A phenylalanine on a helix, next to an exposed β-strand, is the landmark of this site on HypA, a hydrogenase maturation factor from Archaeoglobales. The binder is a 72-residue miniprotein. All structures here are computed, and each verdict comes from a prediction, not a measured affinity.

Target sequence: MHEMSFAEAIIRNVLRFAEEKQAKTVTSVRVRVGELLLINPEQLQFCFSVASKGTIAEGAKLEISVERADIRCLLCGRELSKDEMLCECGGFAQVKGGKDFILESVVVEV

Starting binder: RRRRRSIFIFGPDDGGTYDMLTTKKTARRLVRENPDSELNRRILEVVEEVADDDDDDEYYVHYYYNRIRLLQ

Modelled complex:
Amino acid sequence: MHEMSFAEAIIRNVLRFAEEKQAKTVTSVRVRVGELLLINPEQLQFCFSVASKGTIAEGAKLEISVERADIRCLLCGRELSKDEMLCECGGFAQVKGGKDFILESVVVEV
Amino acid sequence: RRRRRSIFIFGPDDGGTYDMLTTKKTARRLVRENPDSELNRRILEVVEEVADDDDDDEYYVHYYYNRIRLLQ
Repeated sequence: MHEMSFAEAIIRNVLRFAEEKQAKTVTSVRVRVGELLLINPEQLQFCFSVASKGTIAEGAKLEISVERADIRCLLCGRELSKDEMLCECGGFAQVKGGKDFILESVVVEV
Repeated sequence: RRRRRSIFIFGPDDGGTYDMLTTKKTARRLVRENPDSELNRRILEVVEEVADDDDDDEYYVHYYYNRIRLLQ
């Protein structure tokens, strides 16, 4: 996945929300990124700084938390590795976490 | 002091909102007094990310029980 596309999605959503609330500046943004999305946090930080230029989010701090993959058997509930499609018990893998990309908080000055 | 910061926190979908005025000191106290409160923990986490060490600024917190998914 291309980190610039993720950064643009952050900025688009933050700006829509901030403008709806008549904010003057965005000072901080926090996102949660699933590890199964395979995003490099340092690259996301860089892309965020680029995407924010010329907007009220320019200079905002981006905080990134990485959500651990959580893969479970649908039948017995045993934790499975990222490469397991089938549990020893015969159940299929279900992703319970680690694929989300979520805006957790935004701090603005109004 | 003229700065007033607003914090918007997006929590699990539950259909409600919660608003409060807080400071770093108050947020720390509420977590200490209510250690099992996810609400208070989340508020303190954000306040500590943005506050200076001696920051006595007030933060107007809007906690939305509504997740914002950025890609689907």

That phenylalanine is the target's F17, and the binder's F8, F10 and Y64 gather around it. The binder's first strand pairs with target residues E104 to V108, its second helix offers glutamates to target R30, and its tail runs along target F101 to L103. Each mutant is built from and compared with the reference, the best design so far, initially the starting binder.

## Mutant 1: F10L

Following F10L, predicted binding is sharply reduced, and the swap is dropped. In the binder's first strand, F10 lies against target F17, L103, E104 and S105 and shares a backbone hydrogen bond with E104. With leucine, the binder cannot be placed reliably. Leucine is hydrophobic too, so the site probably needs the ring's size and flat shape.

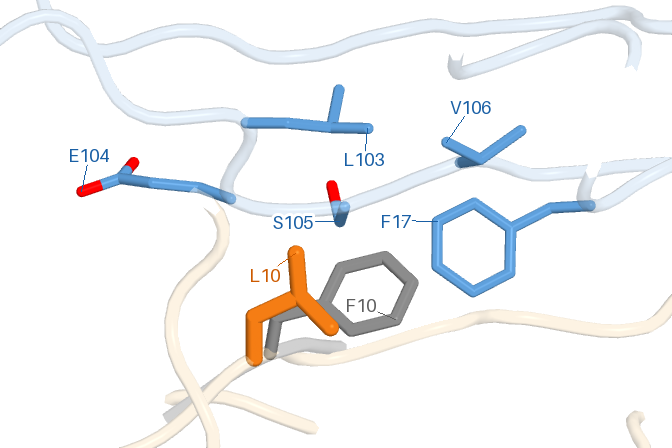
F10L, with the old side chain in gray, the new one in orange and target residues, including F17 and L103, in blue. Dashes in these pictures mark polar contacts in a single prediction; some don't hold up in repeat predictions, and the text doesn't count them.

## Mutant 2: V50D/L70H

Predicted affinity for V50D/L70H is severely compromised, so the reference stands. The binder's loop residue V50 touches target V107, while L70, in the tail, nestles among target I10, N13, F101, I102 and L103. The mutant has no dependable binding mode. Both swaps bring polar groups to largely nonpolar surfaces, and either could be responsible.

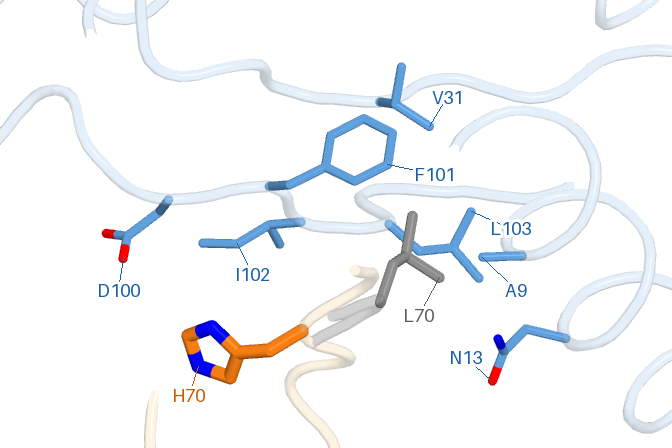
L70H among target residues including N13, F101 and L103.

## Mutant 3: H62E/I68Y

Introducing H62E/I68Y leaves predicted affinity essentially unchanged. On the binder's third strand, E62 gains a salt bridge to target K21, where histidine had no steady partner. In the tail, Y68 keeps isoleucine's contacts with target L103 and adds hydrogen bonds to N13 and R16. However, binder F10 and E49 lose some packing, perhaps offsetting the gains. The pair is not adopted.

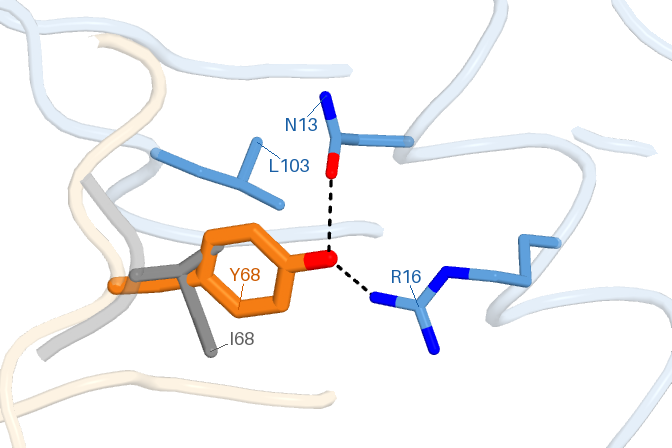
I68Y beside target N13, R16 and L103.

## Mutant 4: I7L

Following I7L, predicted binding is about the same, and the reference keeps I7. Either isomer rests on target V107 from the binder's first strand, suggesting that this contact tolerates a change in branching.

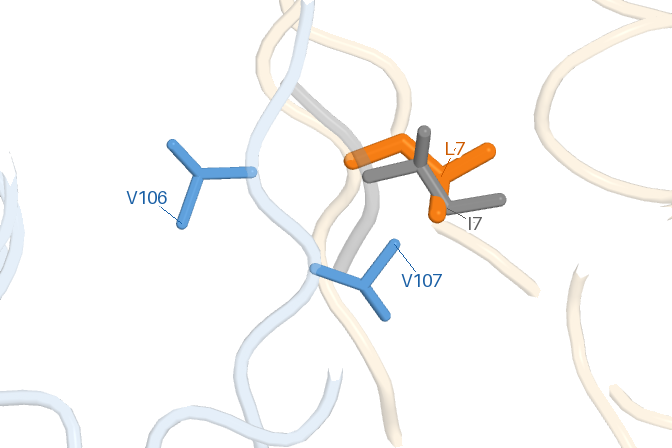
I7L next to target V106 and V107.

## Mutant 5: R4Y/F10L

Computed affinity for R4Y/F10L is far lower, and the pair is discarded. Binder R4, early in the first strand, only grazes target V108 to V110. No trustworthy complex emerges to show what tyrosine does there. F10L already fails alone, so losing the ring beside target F17 could explain the whole result.

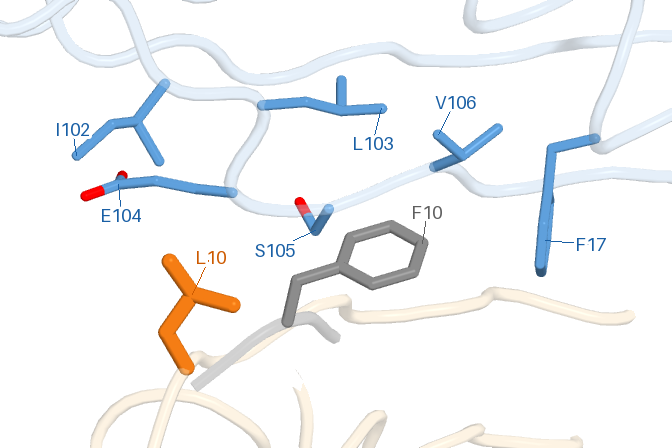
F10L, with the mutant laid onto the reference's pose, near target F17, L103 and E104.

## Mutant 6: R4F/L70A

Introducing R4F/L70A greatly decreases predicted affinity, and neither swap is kept. The binder's position becomes uncertain. Alanine is too short to fill the space L70 occupies between the target's helix and strand. That seems a likelier cause than the change at peripheral binder R4, though the two are not separated.

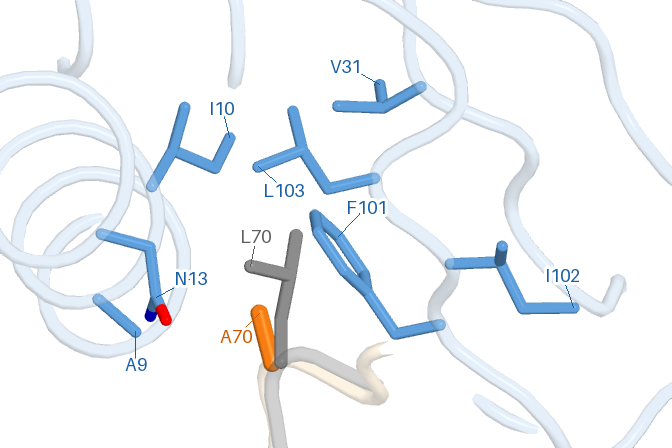
L70A surrounded by target I10, N13, F101 and L103.

## Mutant 7: I7L/L70S

Following I7L/L70S, modelled binding falls steeply, leaving the reference in place. No convincing arrangement of the chains is found. Since I7L alone is tolerated, suspicion falls on L70S: a small, polar serine is a poor substitute for leucine against target I10, F101 and L103.

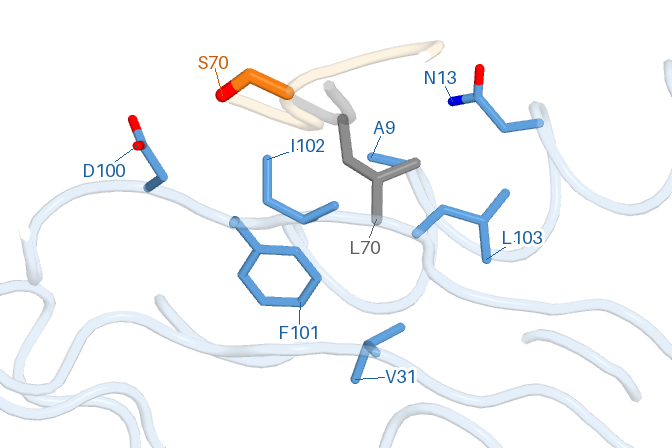
L70S near target N13, F101 and L103.

## Mutant 8: E45W/R69L

Predicted affinity for E45W/R69L is badly compromised, so both swaps are dropped. In the reference, E45 on the binder's second helix forms a salt bridge with target R30, and R69 in the tail forms one with target D100. Hydrophobic replacements cannot preserve these pairings, but without a reliable model of the complex, neither swap can be singled out.

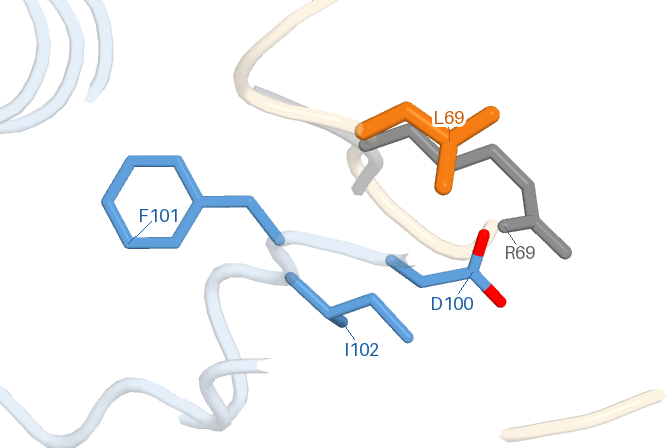
R69L alongside target D100, F101 and I102.

## Mutant 9: F8E/T17P

Introducing F8E/T17P sharply decreases expected affinity, and the reference holds. From the binder's first strand, F8 presses against target F17, K21 and V108, whereas T17, in the second strand, has no lasting target contact. The mutant finds no clear seat. Glutamate may be costly to bury, and proline may disrupt the binder's own sheet.

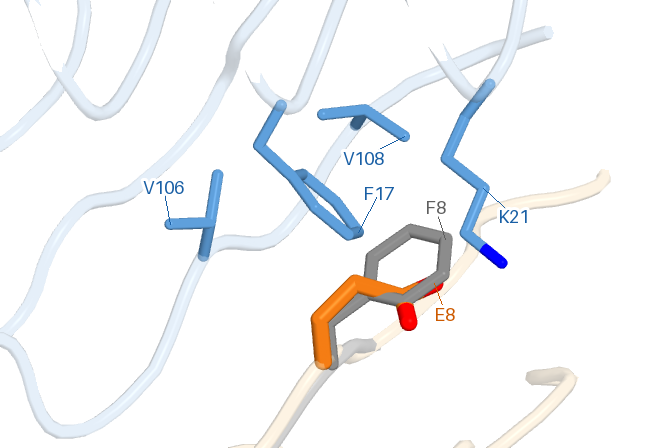
F8E facing target F17, K21, V106 and V108.

## Mutant 10: F10L/I68K

Following F10L/I68K, predicted binding is greatly reduced, and the pair is rejected. Binder F10 and I68 both lean on target L103, and with both replaced the placement is unreliable. Because F10L is so damaging alone, this says little about lysine at position 68.

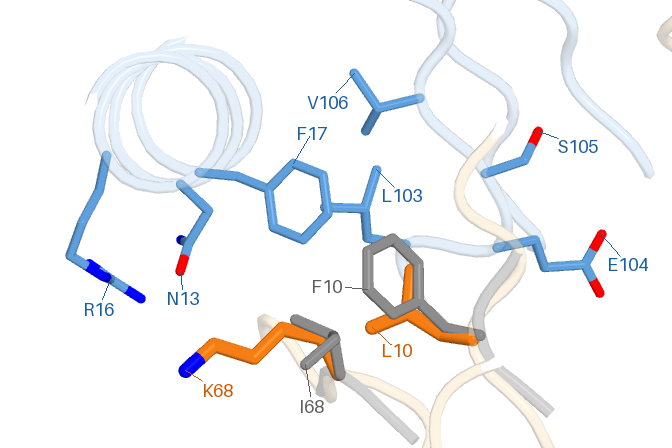
F10L and I68K with target N13, R16, F17 and L103.

## Mutant 11: F8Q/R42E

Modelled affinity for F8Q/R42E is much poorer, so the reference is retained. Glutamine removes the binder's ring from target F17 and V108. R42E, in the second helix, replaces an arginine that hydrogen-bonds to the backbone of target E104 with an acid. Either could explain why no credible complex appears.

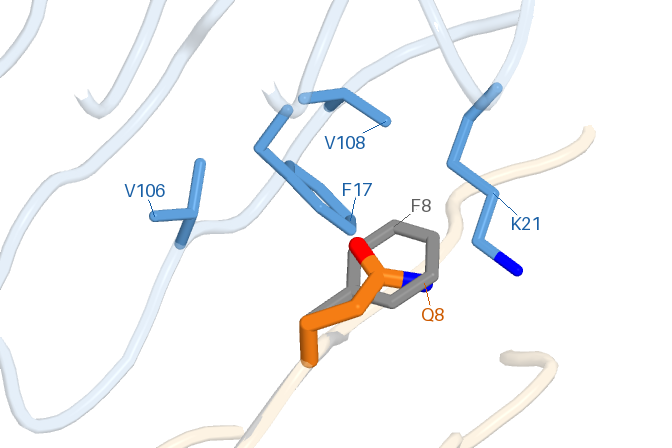
F8Q beside target F17, K21, V106 and V108.

## Mutant 12: S6I

Introducing S6I increases predicted affinity, and this mutant becomes the reference. Serine, in the binder's first strand, offers just a backbone hydrogen bond to target V108. Isoleucine keeps it and adds side-chain contact with target K21, V108 and V110. Nearby, binder R4 gains a backbone hydrogen bond to target V110. A β-branched hydrophobic residue suits a strand, and here it plausibly covers nonpolar surface while extending the pairing.

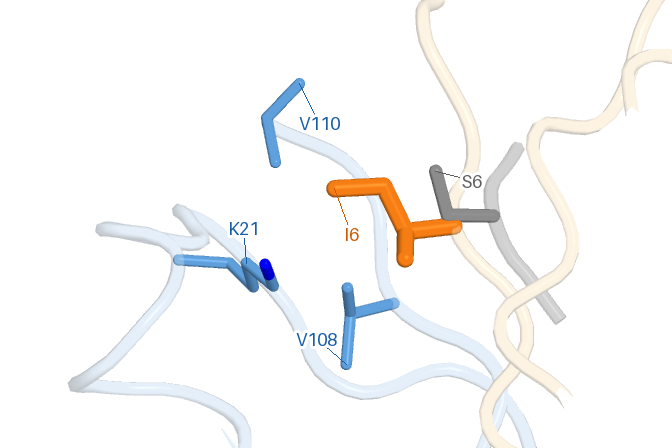
S6I next to target K21, V108 and V110.

## Mutant 13: E49Y/R69K

Following E49Y/R69K, predicted binding is reduced, and the S6I reference stays. On the binder's second helix, Y49 trades glutamate's salt bridge with target R30 for packing against K61 and E63 and a backbone-mediated hydrogen bond to K61. Binder R42 also loses its bond to target E104. Binder position 69 now only brushes the target, as either arginine or lysine. The bulky tyrosine may shift the helix, but its effect is not isolated.

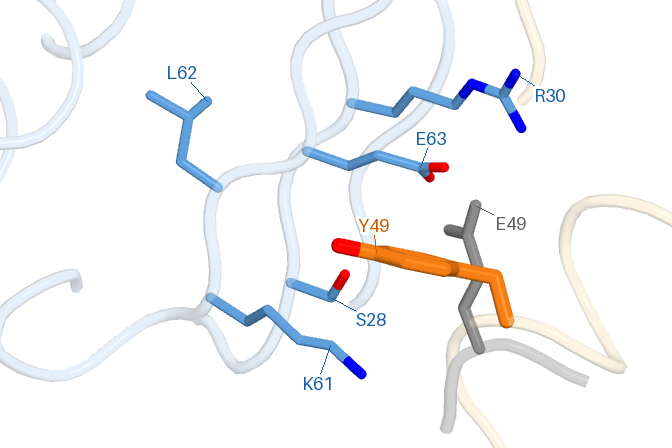
E49Y near target R30, K61 and E63.

## Mutant 14: D14G/E49S

Predicted affinity for D14G/E49S is improved, and both swaps join the reference. Like tyrosine, binder S49 gives up the bridge to target R30 and hydrogen-bonds with K61, so that bridge appears dispensable. Binder position 14, in a loop, has no steady target contact before or after. The gain might reflect serine's small size or a more relaxed loop; the contacts do not settle it.

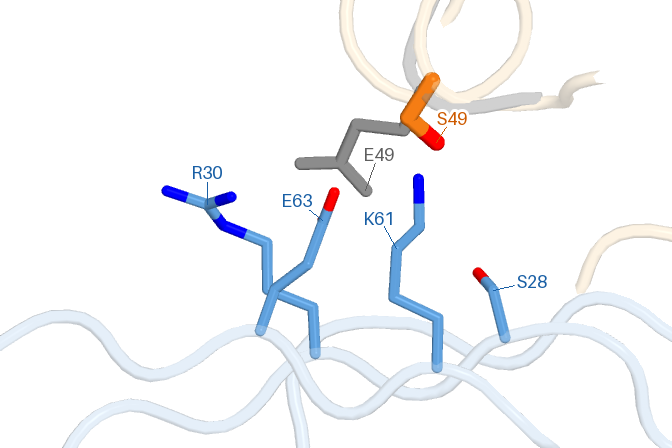
E49S with target S28, R30, K61 and E63.

## Mutant 15: F10I

Introducing F10I drastically decreases predicted affinity, so F10 stays. Its ring lies on target F17, L103 and E104 in the reference, while the isoleucine mutant has no well-defined position. Both aliphatic replacements fail, strengthening the inference that this spot needs a broad aromatic face.

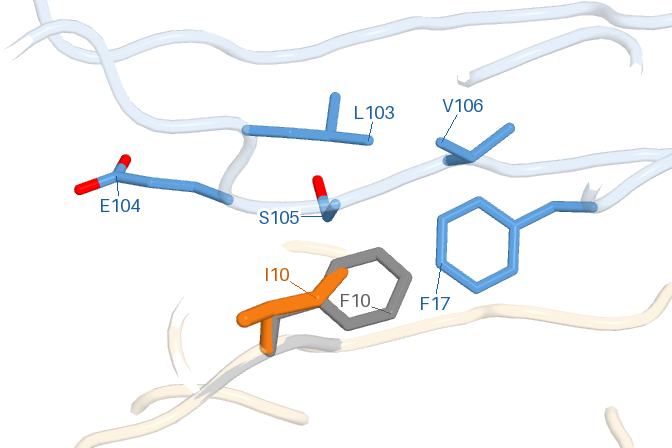
F10I beside target F17, L103 and E104.

## Mutant 16: V46A/I68Y

Following V46A/I68Y, predicted binding is enhanced, and the pair is carried forward. Binder I68 touches target F17 and L103; tyrosine retains L103, lies against N13 and hydrogen-bonds to N13 and R16. On the binder's second helix, A46 largely gives up valine's contact with target S105, while binder S49 and V50 reach target S28 and T27, respectively. Some packing against target K21 and V106 is lost. I68Y brought no net gain alongside H62E, so the benefit may depend on alanine letting the helix settle, or on the swaps adopted since.

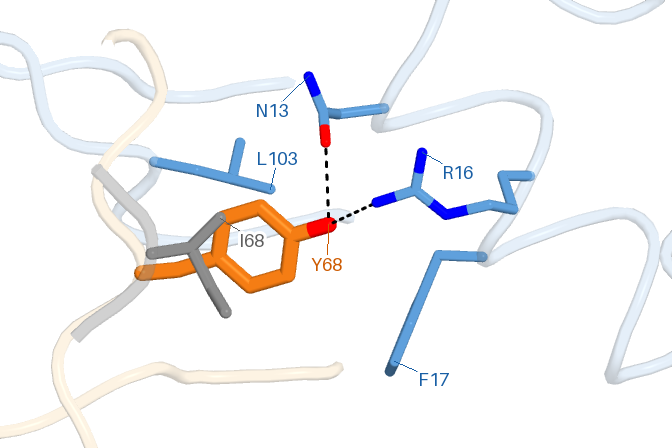
I68Y among target N13, R16, F17 and L103.

## Mutant 17: D52E

Computed affinity for D52E is effectively unaltered, and the swap is not kept. Aspartate in this binder loop makes no stable target contact, and the longer glutamate only skims target T27. New contacts from binder R5 to target T27 and binder L71 to target L37 bring no evident benefit.

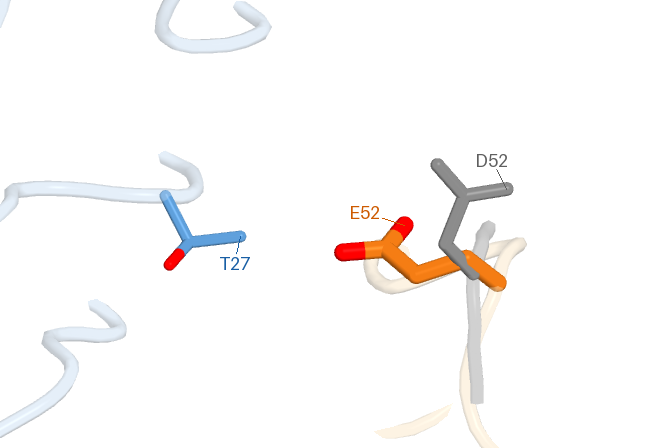
D52E near target T27.

## Mutant 18: Y18F/K24L

Introducing Y18F/K24L leaves predicted affinity about where it was, and the reference is unchanged. These positions, in the binder's second strand and first helix, engage the target neither before nor after, which probably explains their indifference.

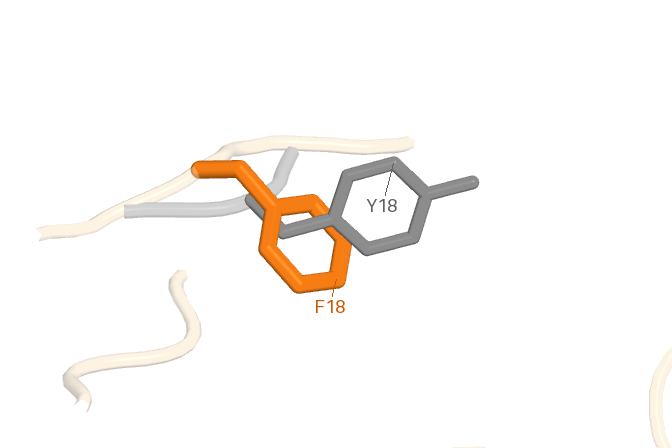
Y18F, with no target residue close enough to be drawn.

## What HypA wants from a binder

The best design overall is mutant 16, which carries S6I/D14G/V46A/E49S/I68Y. Its interface is modelled with confidence, and it is predicted to bind far better than the start.

Final binder: RRRRRIIFIFGPDGGGTYDMLTTKKTARRLVRENPDSELNRRILEAVESVADDDDDDEYYVHYYYNRYRLLQ

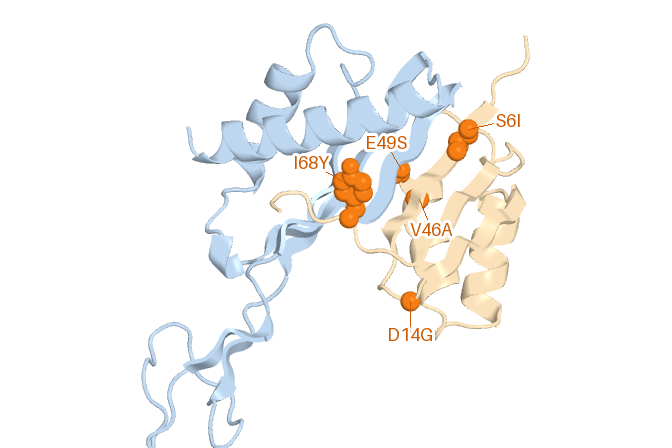
The final complex, with the target in pale blue, the binder in pale orange and side chains that differ from the start as orange spheres.

The predictions favor a binder strand paired with target E104 to V110, with phenylalanines at binder positions 8 and 10 against target F17, isoleucine at 6, and isoleucine or leucine at 7. In the binder's tail, they favor leucine at 70 between the target's helix and strand, accompanied by L71 against target F6 and F101. Tyrosine at binder position 68 can reach target N13 and R16, though its benefit appears only in combination. On the binder's second helix, the favored design keeps E45 opposite target R30 and has small residues at 46 and 49.

The clearest thing to avoid is leucine or isoleucine at binder position 10. Paired swaps also argue against polar residues at 8, small or polar residues at 70, and making both 45 and 69 hydrophobic. Above all, the predictions favor preserving the binder's aromatic and leucine anchors and extending nonpolar contact along the paired strand.